The starting design is a 73-residue minibinder that lays two helices across a sheet of strands on its target, the holo-[acyl-carrier-protein] synthase of Proteocatella. All structures and binding effects described here come from computation, not from laboratory measurement.

Target sequence: MAVFGVGTDIIEIERISDILSRGDRFLDRVLTANEREYLRERGMKHESVASMWCAKEAVAKALGTGIRGFEMKDIEIIHDDLGKPAVLLHSGASETAERLGAGSILLSISHCRQYAVAMCVIEKREGAL

Starting binder: GKEEEKKAFEAMFQRMLEAAAEAFRAIRNSPELSDAEKSRFYLALLSFLADFMDAFEENFGDDDFDFDYDDDN

Structure prediction before any mutation:
């Protein structure tokens, strides 16, 4: 396995709680419609919102500092039938990953009451490009 | 309580240590990475672990954080 990039993030859940108390702009800017529905069905828990944010930050960092042309909602966190997180890239994030040769995105997420954490390893893409 | 919160924090840290160990091995075994790229990624993982220690001190201040791998049984 060849590594393309590594990214990590940790955030206090209280910081997310504070942001959410100011209105919906964070959710509108950061989350896709699918992510909002996923969270809404589970009570919009602040630890879950923080976990998604951490995951997106870790992925963005793994793609590289100074990558232009994408927003946080371009990095979508999805869950399989067993609840395991995975990543879909859209729009500018997908274009950046393709241009740079980034392949599979491996993601680990965890939280406790105070913190959410994420770690991301991106493998180099194999193939003609 | 505070004891449950400390245990949850330590469990979270242990899971991330395991993920970090896997990432360190993947970086080391990546033949196309330059020494500079490997160093950048190692620093990112070390900075991440340092952030955990800062978070522990902010929340549990007077208690030292111990790894599960300390010498005591």
């Amino acid at each position: 396995m060849a590594v393309f990039g590594v990214g990590t993030d940790i955030i206090e859940i209280e910081r997310i709680s504070d942001i959410l108390s100011r209105g919906d702009r964070f959710l509108d800017r950061v989350l896709t419609a699918n992510e909002r529905e996923y969270l809404r069905e589970r009570g919009m828990k602040h630890e879950s919102v923080a976990s998604m944010w951490c995951a997106k930050e870790a992925v963005a960092k793994a793609l590289g500092t100074g990558i232009r042309g994408f927003e946080m909602k371009d990095i979508e966190i999805i869950h399989d039938d067993l609840g395991k997180p995975a990543v879909l890239l859209h729009s500018g994030a997908s274009e950046t990953a393709e241009r740079l040769g980034a392949g599979s995105i491996l993601l680990s997420i965890s939280h406790c009451r105070q913190y959410a954490v994420a770690m991301c390893v991106i493998e180099k893409r194999e193939g003609a490009l | 309580g505070k004891e449950e919160e400390k245990k949850a924090f330590e469990a979270m840290f242990q899971r991330m240590l395991e993920a970090a160990a896997e990432a360190f091995r993947a970086i080391r075994n990546s033949p196309e990475l330059s020494d500079a790229e490997k160093s950048r990624f190692y620093l990112a993982l070390l900075s991440f672990l340092a952030d955990f220690m800062d978070a522990f001190e902010e929340n549990f201040g007077d208690d030292d954080f111990d790894f599960d791998y300390d010498d005591d049984n």

The interface is mostly nonpolar. From the binder's first helix, Phe9, Met12, Met16 and Ala20 cover a stretch of the target that includes Tyr115, Val117 and Met119. From the second, Phe41, Leu45, Phe48 and Phe52 extend the footprint over the target's Val3, Val6 and Thr8. Polar links lie around the edges, including a salt bridge from binder Glu32 to target Lys124.

Each variant mutates the running best, which at first is this design.

## Variant 1: position 45

With proline in place of Leu45, predicted recognition of the target is poorer than in the running best. The leucine rests on the target's Val6 and Met119, whereas the variant has no reliable placement. Proline lacks a backbone amide hydrogen, so it probably disturbs the second helix.

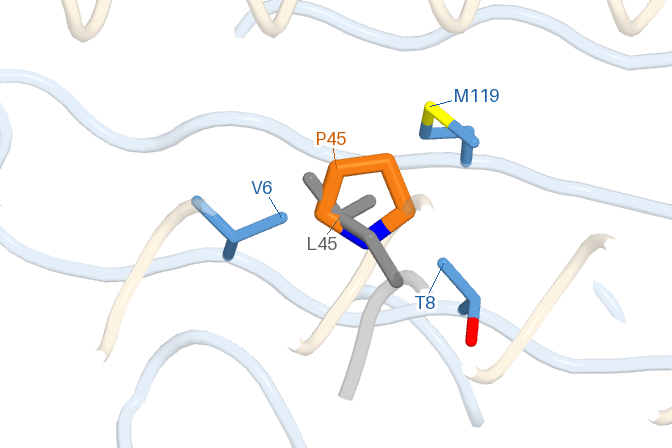
Proline in place of Leu45 near target Val6, Thr8 and Met119, with the old side chain gray, the new one orange and target residues blue. In every panel, a dashed line is a polar contact in that particular model; the text counts only contacts that most of the models share.

## Variant 2: positions 5, 26 and 41

Tyrosine in place of Glu5, threonine in place of Ala26 and asparagine in place of Phe41 render the binder less sticky in the prediction. Originally, Glu5 hydrogen-bonds to target Gln114, Ala26 grazes target Met1 and Val3, and Phe41 covers target Val3 through Val6. The new arrangement is uncertain. Losing the broad ring is a plausible cause, though the mutations cannot be separated.

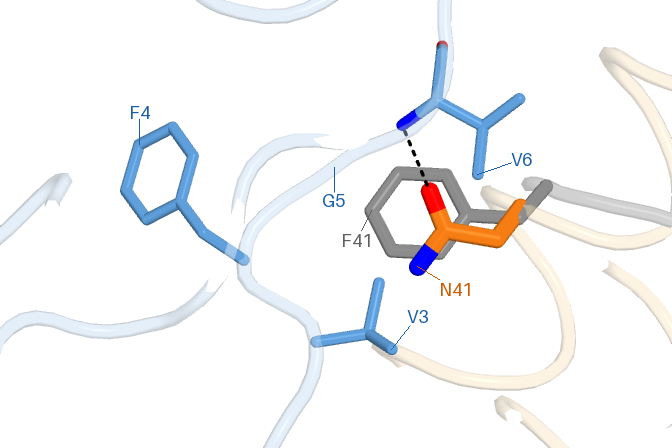
Asparagine in place of Phe41, with target Val3, Phe4, Gly5 and Val6.

## Variant 3: positions 29, 45 and 60

For tryptophan in place of Asn29, aspartate in place of Leu45 and asparagine in place of Phe60, the computed verdict is detrimental, and no clear binding mode emerges. Asn29 and Phe60 only skim the target. Suspicion therefore falls on the aspartate, which brings a charge to the greasy spot over target Val6 and Met119.

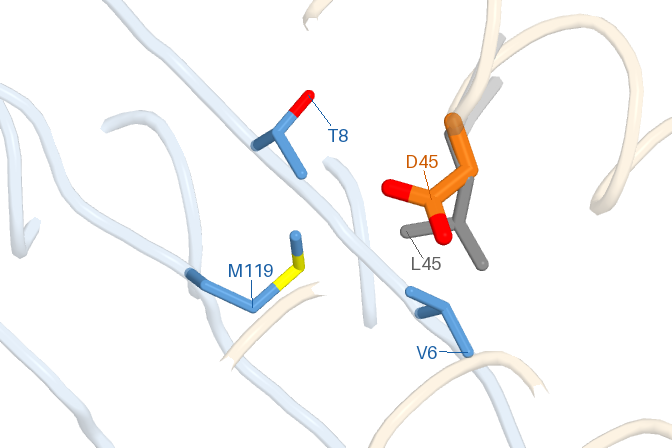
Aspartate in place of Leu45, with target Val6, Thr8 and Met119.

## Variant 4: position 9

Histidine in place of Phe9 produces looser predicted binding than the running best. The phenylalanine leans on the target's Tyr115, while the histidine variant cannot be placed with confidence. A smaller, more polar ring may be a poorer partner for that tyrosine.

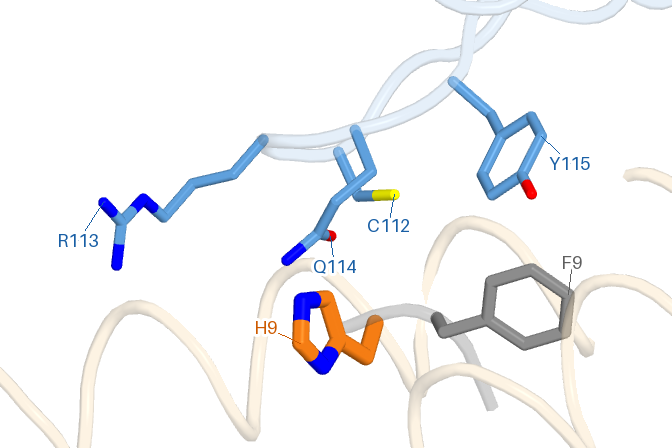
Histidine in place of Phe9, with target Cys112, Arg113, Gln114 and Tyr115.

## Variant 5: position 27

Introduced into the binder, tyrosine in place of Ile27 compromises predicted affinity and leaves the docking uncertain. Isoleucine nestles against the target's Val3 and Val6. These valines seem to suit a compact hydrocarbon better than a long side chain with a polar tip.

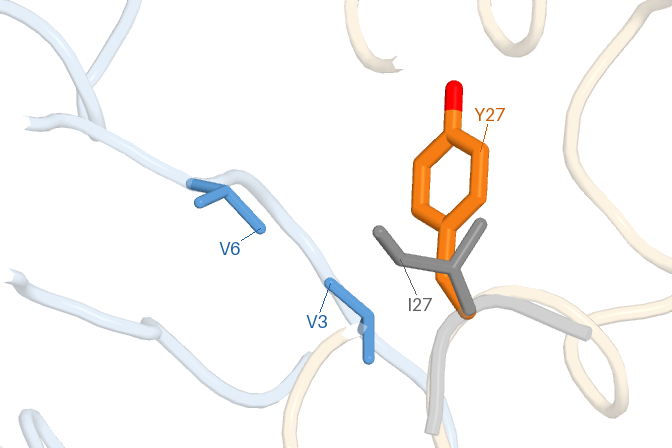
Tyrosine in place of Ile27, with target Val3 and Val6.

## Variant 6: position 30

With leucine in place of Ser30, modelled recognition falls below that of the running best. From the loop between the helices, serine hydrogen-bonds to the backbone of target Val3. Leucine's side chain cannot do this, which may be why the variant finds no settled position.

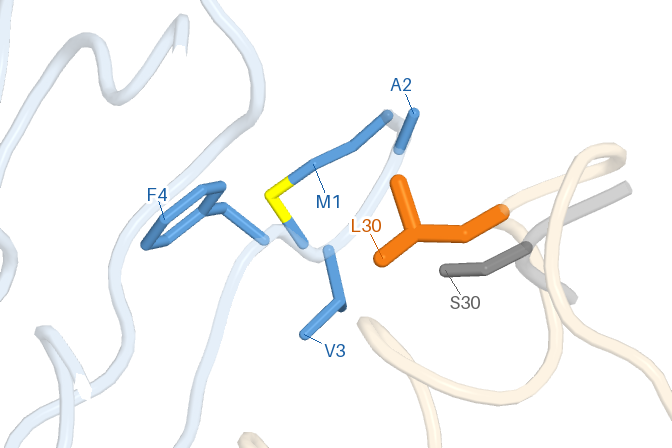
Leucine in place of Ser30, laid onto the earlier design's pose, with target Met1, Ala2, Val3 and Phe4.

## Variant 7: position 44

Phenylalanine in place of Ala44 is expected to make the binder less sticky. Alanine only brushes the target's Thr8, and the variant yields no dependable contacts to compare. The rigid ring may need more room than this gap offers.

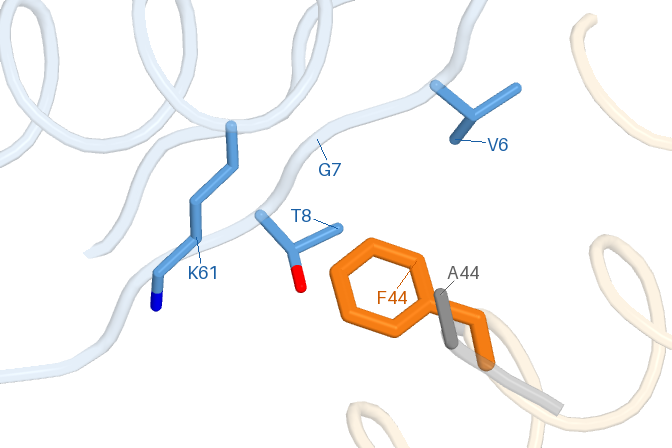
Phenylalanine in place of Ala44, with target Val6, Gly7, Thr8 and Lys61.

## Variant 8: position 55

Glutamine in place of Ala55 is computed to be detrimental. Alanine's methyl group sits against the target's Tyr115, but with glutamine the complex is poorly defined. A polar amide may be ill suited to this nonpolar contact.

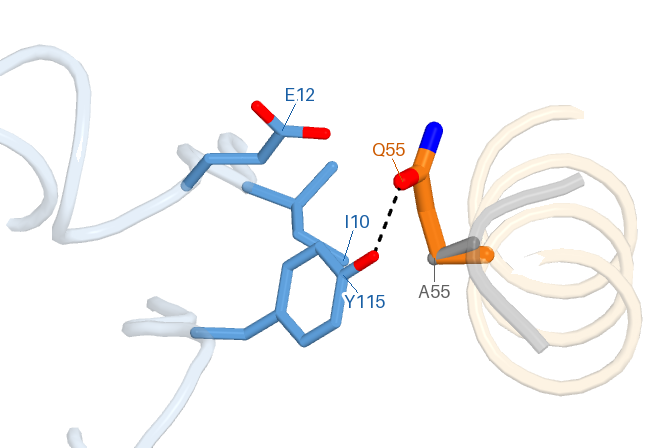
Glutamine in place of Ala55, with target Ile10, Glu12 and Tyr115.

## Variant 9: positions 44, 48 and 54

Isoleucine in place of Ala44, leucine in place of Phe48 and lysine in place of Asp54 produce much tighter predicted binding. All three are carried forward as the running best.

Ile44 lightly touches target Val6 as well as Thr8. Leu48 keeps the ring's contacts with target Thr8 and Val117 but gives up Met119, and position 54 has no lasting contact before or after. Elsewhere, binder Met16 gains target Ile109, and binder Phe41 loses target Phe4. Adding bulk at 44 while trimming it a turn away may seat the helix better, but no single mutation can take the credit.

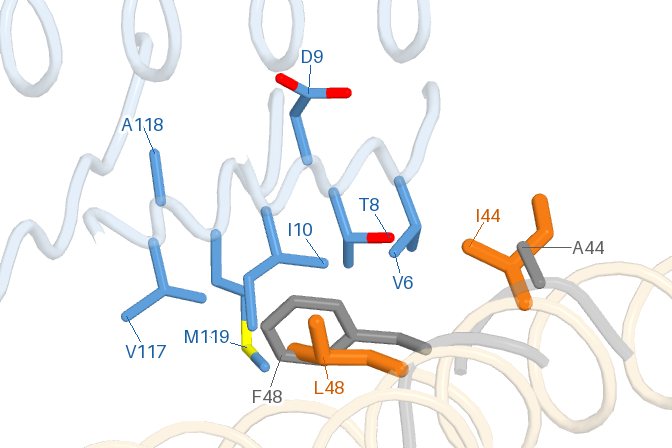
Leucine in place of Phe48 and isoleucine in place of Ala44, with target residues including Val6, Thr8, Val117 and Met119.

## Variant 10: positions 27, 41 and 44

Arginine in place of Ile27, tyrosine in place of Phe41 and glutamate in place of Ile44 severely compromise predicted affinity, leaving no trustworthy placement. All three original residues touch the target's Val6, Ile44 only lightly. Surrounding that valine with two charges and a hydroxyl probably spoils a hydrophobic cluster.

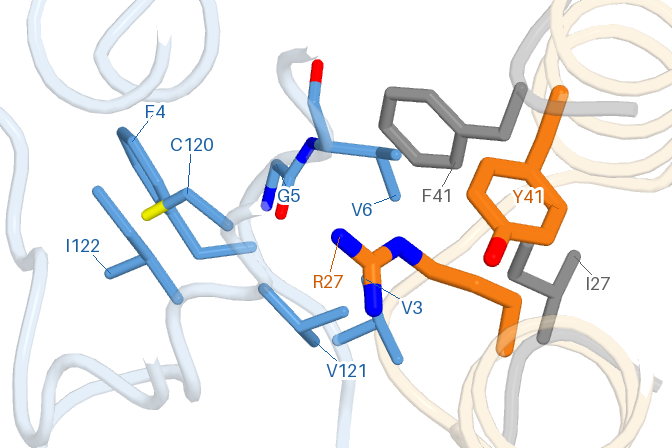
Tyrosine in place of Phe41 and arginine in place of Ile27, laid onto the earlier design's pose, with target residues including Val3, Gly5 and Val6.

## Variant 11: positions 44, 51 and 55

With methionine in place of Ile44, histidine in place of Asp51 and arginine in place of Ala55, predicted recognition is far poorer. The original residues meet the target at Val6 and Thr8, at Ile10, and at Tyr115, respectively, and their replacements cannot be located reliably. Arginine, like glutamine earlier, makes position 55 polar, though either companion mutation could contribute.

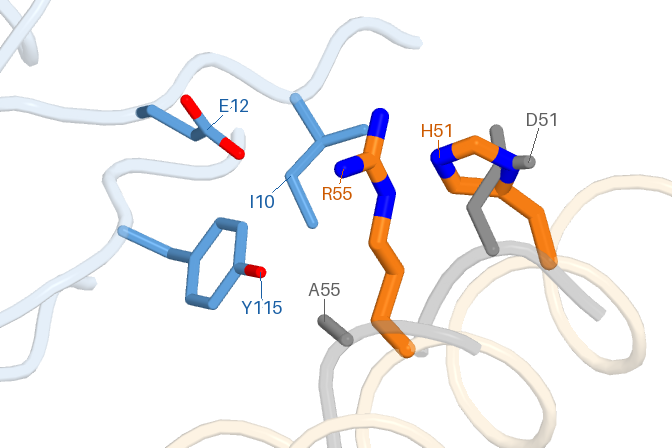
Arginine in place of Ala55 and histidine in place of Asp51, with target Ile10, Glu12 and Tyr115.

## Variant 12: positions 12, 16 and 19

Leucine in place of Met12, tyrosine in place of Met16 and tyrosine in place of Ala19 render the modelled binder far less sticky, with no clear docking. The flexible methionines spread over the target between Ser108 and Val117, and Ala19 sits against target Met119. A branched chain and two large rings may be unable to lie as closely on the sheet.

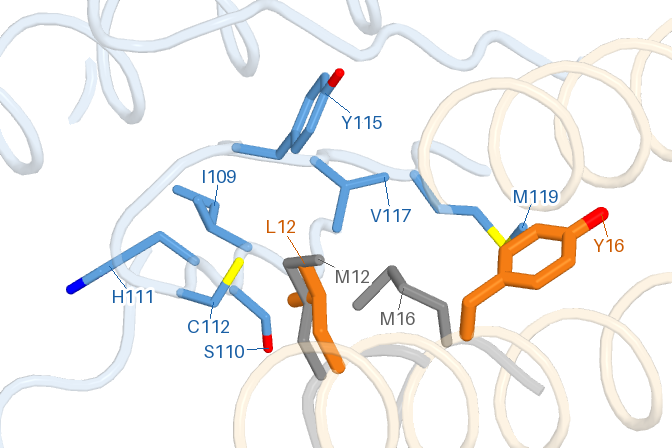
Leucine in place of Met12 and tyrosine in place of Met16, with target residues including Ile109, Ser110, Tyr115 and Val117.

## Variant 13: positions 8, 41 and 60

For tryptophan in place of Ala8, tyrosine in place of Phe41 and threonine in place of Phe60, the computed verdict is strongly detrimental. Ala8 and Phe60 just graze the target's Cys112 and Gln114, while Phe41 covers its Val3, Gly5 and Val6. The variant's position is unresolved. Tyrosine's hydroxyl may be hard to bury, but this mutation is never tested alone.

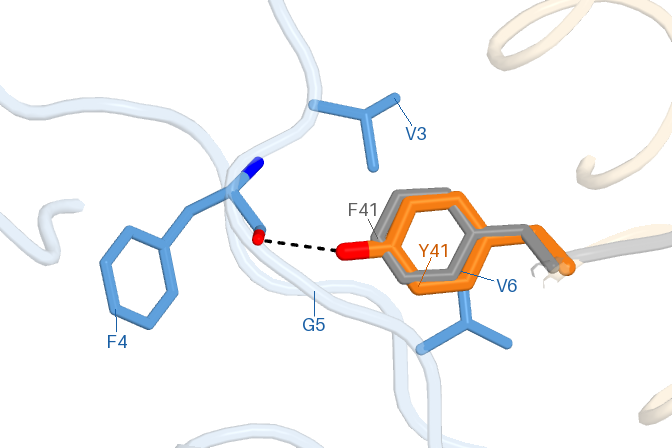
Tyrosine in place of Phe41, with target Val3, Phe4, Gly5 and Val6.

## Variant 14: position 45

Proline in place of Leu45, now in the current running best, produces much looser predicted binding. Proline keeps leucine's contact with target Met119. Binder Ile44 even gains contacts with target Val6, Gly7 and Thr8, while binder Phe52 loses target Ile10. These shifts do not explain so large a drop, and strain in the helix is again the likely cause.

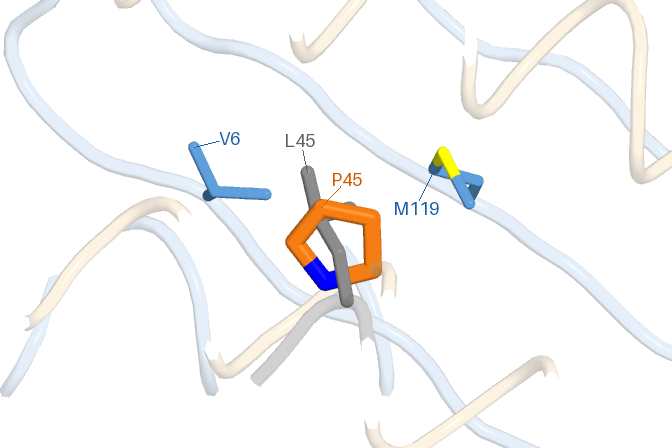
Proline in place of Leu45, with target Val6 and Met119.

## Variant 15: positions 8, 30 and 60

Methionine in place of Ala8, asparagine in place of Ser30 and tyrosine in place of Phe60 greatly compromise expected affinity, and the binding mode becomes uncertain. Of the original residues, only Ser30 makes a firm contact, its hydrogen bond to the backbone of target Val3. Asparagine can hydrogen-bond too, but perhaps not with the same geometry, and the other mutations may share the blame.

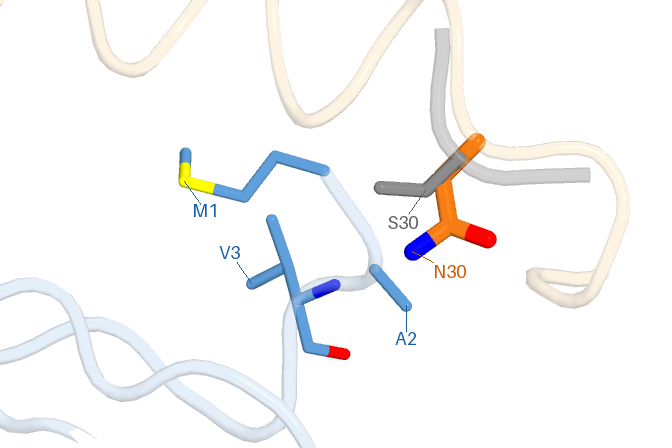
Asparagine in place of Ser30, with target Met1, Ala2 and Val3.

## Variant 16: positions 12, 41 and 59

With phenylalanine in place of Met12, alanine in place of Phe41 and lysine in place of Asn59, computed recognition is far poorer and no convincing complex forms. The mutations disturb Met12's fit against target Ser110 through Cys112, Phe41's cover over target Val3 and Val6, and Asn59's hydrogen bond to target Tyr115. Any of these could matter.

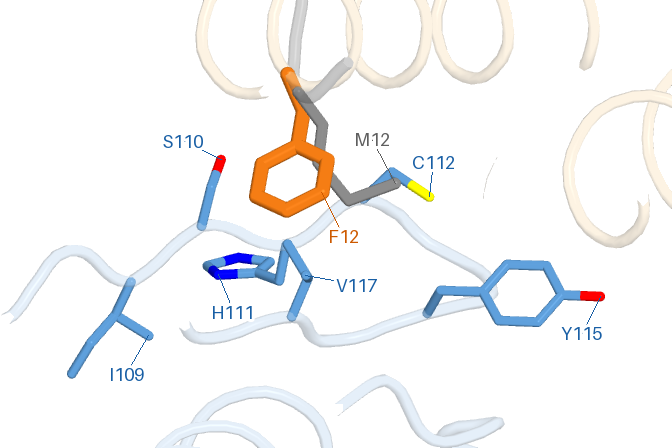
Phenylalanine in place of Met12, laid onto the earlier design's pose, with target residues including Ser110, His111, Cys112 and Tyr115.

## Variant 17: position 52

Methionine in place of Phe52 renders the binder much stickier in the prediction, and it is carried into the running best.

The ring touches target Ile10 and Val117, whereas methionine keeps only Val117. Binder Met16 and Asp51 also lose their contacts with target Ile109 and Ile10. Meanwhile, binder Ile44 settles onto target Val6, and binder Glu58 no longer sits near the like charge of target Glu12. The flexible side chain may let the helix shift to a better fit with less repulsion.

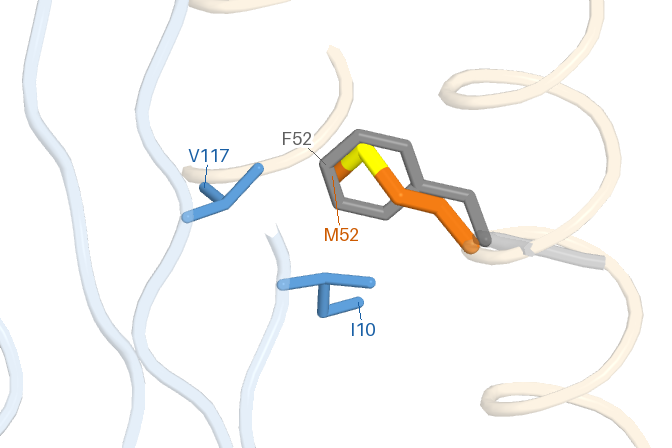
Methionine in place of Phe52, with target Ile10 and Val117.

## Variant 18: position 45

Isoleucine in place of Leu45 is computed to be essentially inconsequential, so leucine stays. Both isomers rest on target Val6 and Met119, suggesting that either hydrocarbon shape serves. Elsewhere, binder Arg15 gains a packing contact with target Ser110, while binder Ile27 loses target Val3 and Val6.

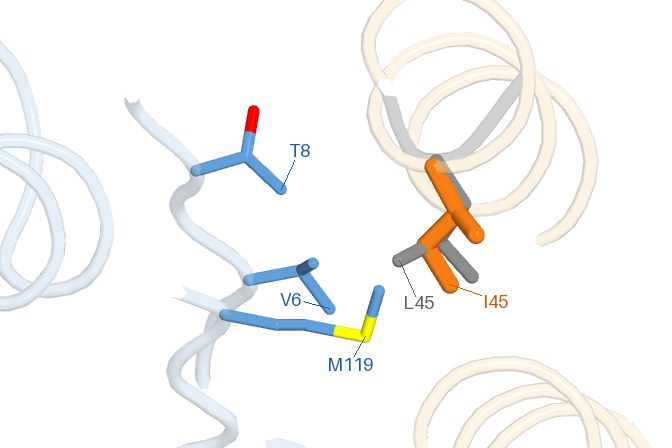
Isoleucine in place of Leu45, with target Val6, Thr8 and Met119.

## Variant 19: position 55

Isoleucine in place of Ala55 produces roughly equivalent predicted binding and is not kept. Like alanine, it lies against target Tyr115. However, binder Asn59 loses its hydrogen bond to that tyrosine, and binder Glu5 and Phe9 stop resting on target Arg113 and Cys112. Since a larger hydrocarbon is tolerated, glutamine's earlier setback may owe more to polarity than to size.

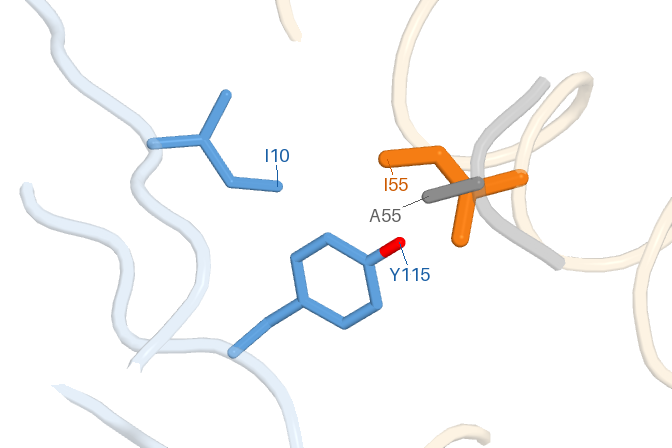
Isoleucine in place of Ala55, with target Ile10 and Tyr115.

## What the target wants

The best design overall is variant 17, with isoleucine in place of Ala44, leucine in place of Phe48, methionine in place of Phe52 and lysine in place of Asp54. Its interface is modelled with confidence, and its predicted binding is far better than at the start.

Final binder: GKEEEKKAFEAMFQRMLEAAAEAFRAIRNSPELSDAEKSRFYLILLSLLADMMKAFEENFGDDDFDFDYDDDN

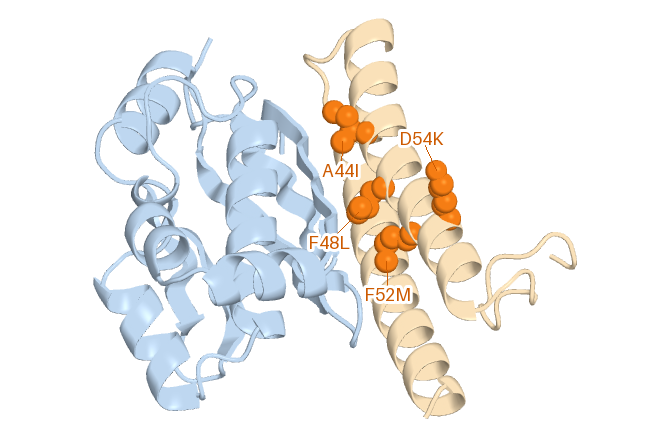
The whole final complex, with the target pale blue, the binder pale orange and side chains that differ from the start as orange spheres.

The predictions favor a nonpolar, aliphatic face on the binder's second helix: Ile44 over target Val6, leucine or isoleucine at 45 over target Val6 and Met119, Leu48 over target Thr8, Ile10 and Val117, and flexible Met52 on target Val117. Support for Ile44 and Leu48 is shared with Lys54, since they arrive together. Position 55 accepts alanine or isoleucine against target Tyr115.

They also favor keeping binder Phe9 against target Tyr115, Ile27 by target Val3 and Val6, and Ser30 bonded to the target's backbone. Binder Met12, Met16 and Phe41 make broad contacts and look worth preserving, although they are only mutated in combinations. At the rim, binder Glu5 and Glu32 form salt bridges with target Arg113 and Lys124, and binder Asn59 hydrogen-bonds to target Tyr115.

The predictions disfavor proline at 45, aromatic rings at 27 and 44, and polar or charged groups on the nonpolar contacts. On this sheet, a close fit appears to count for more than side-chain size or the sheer number of contacts.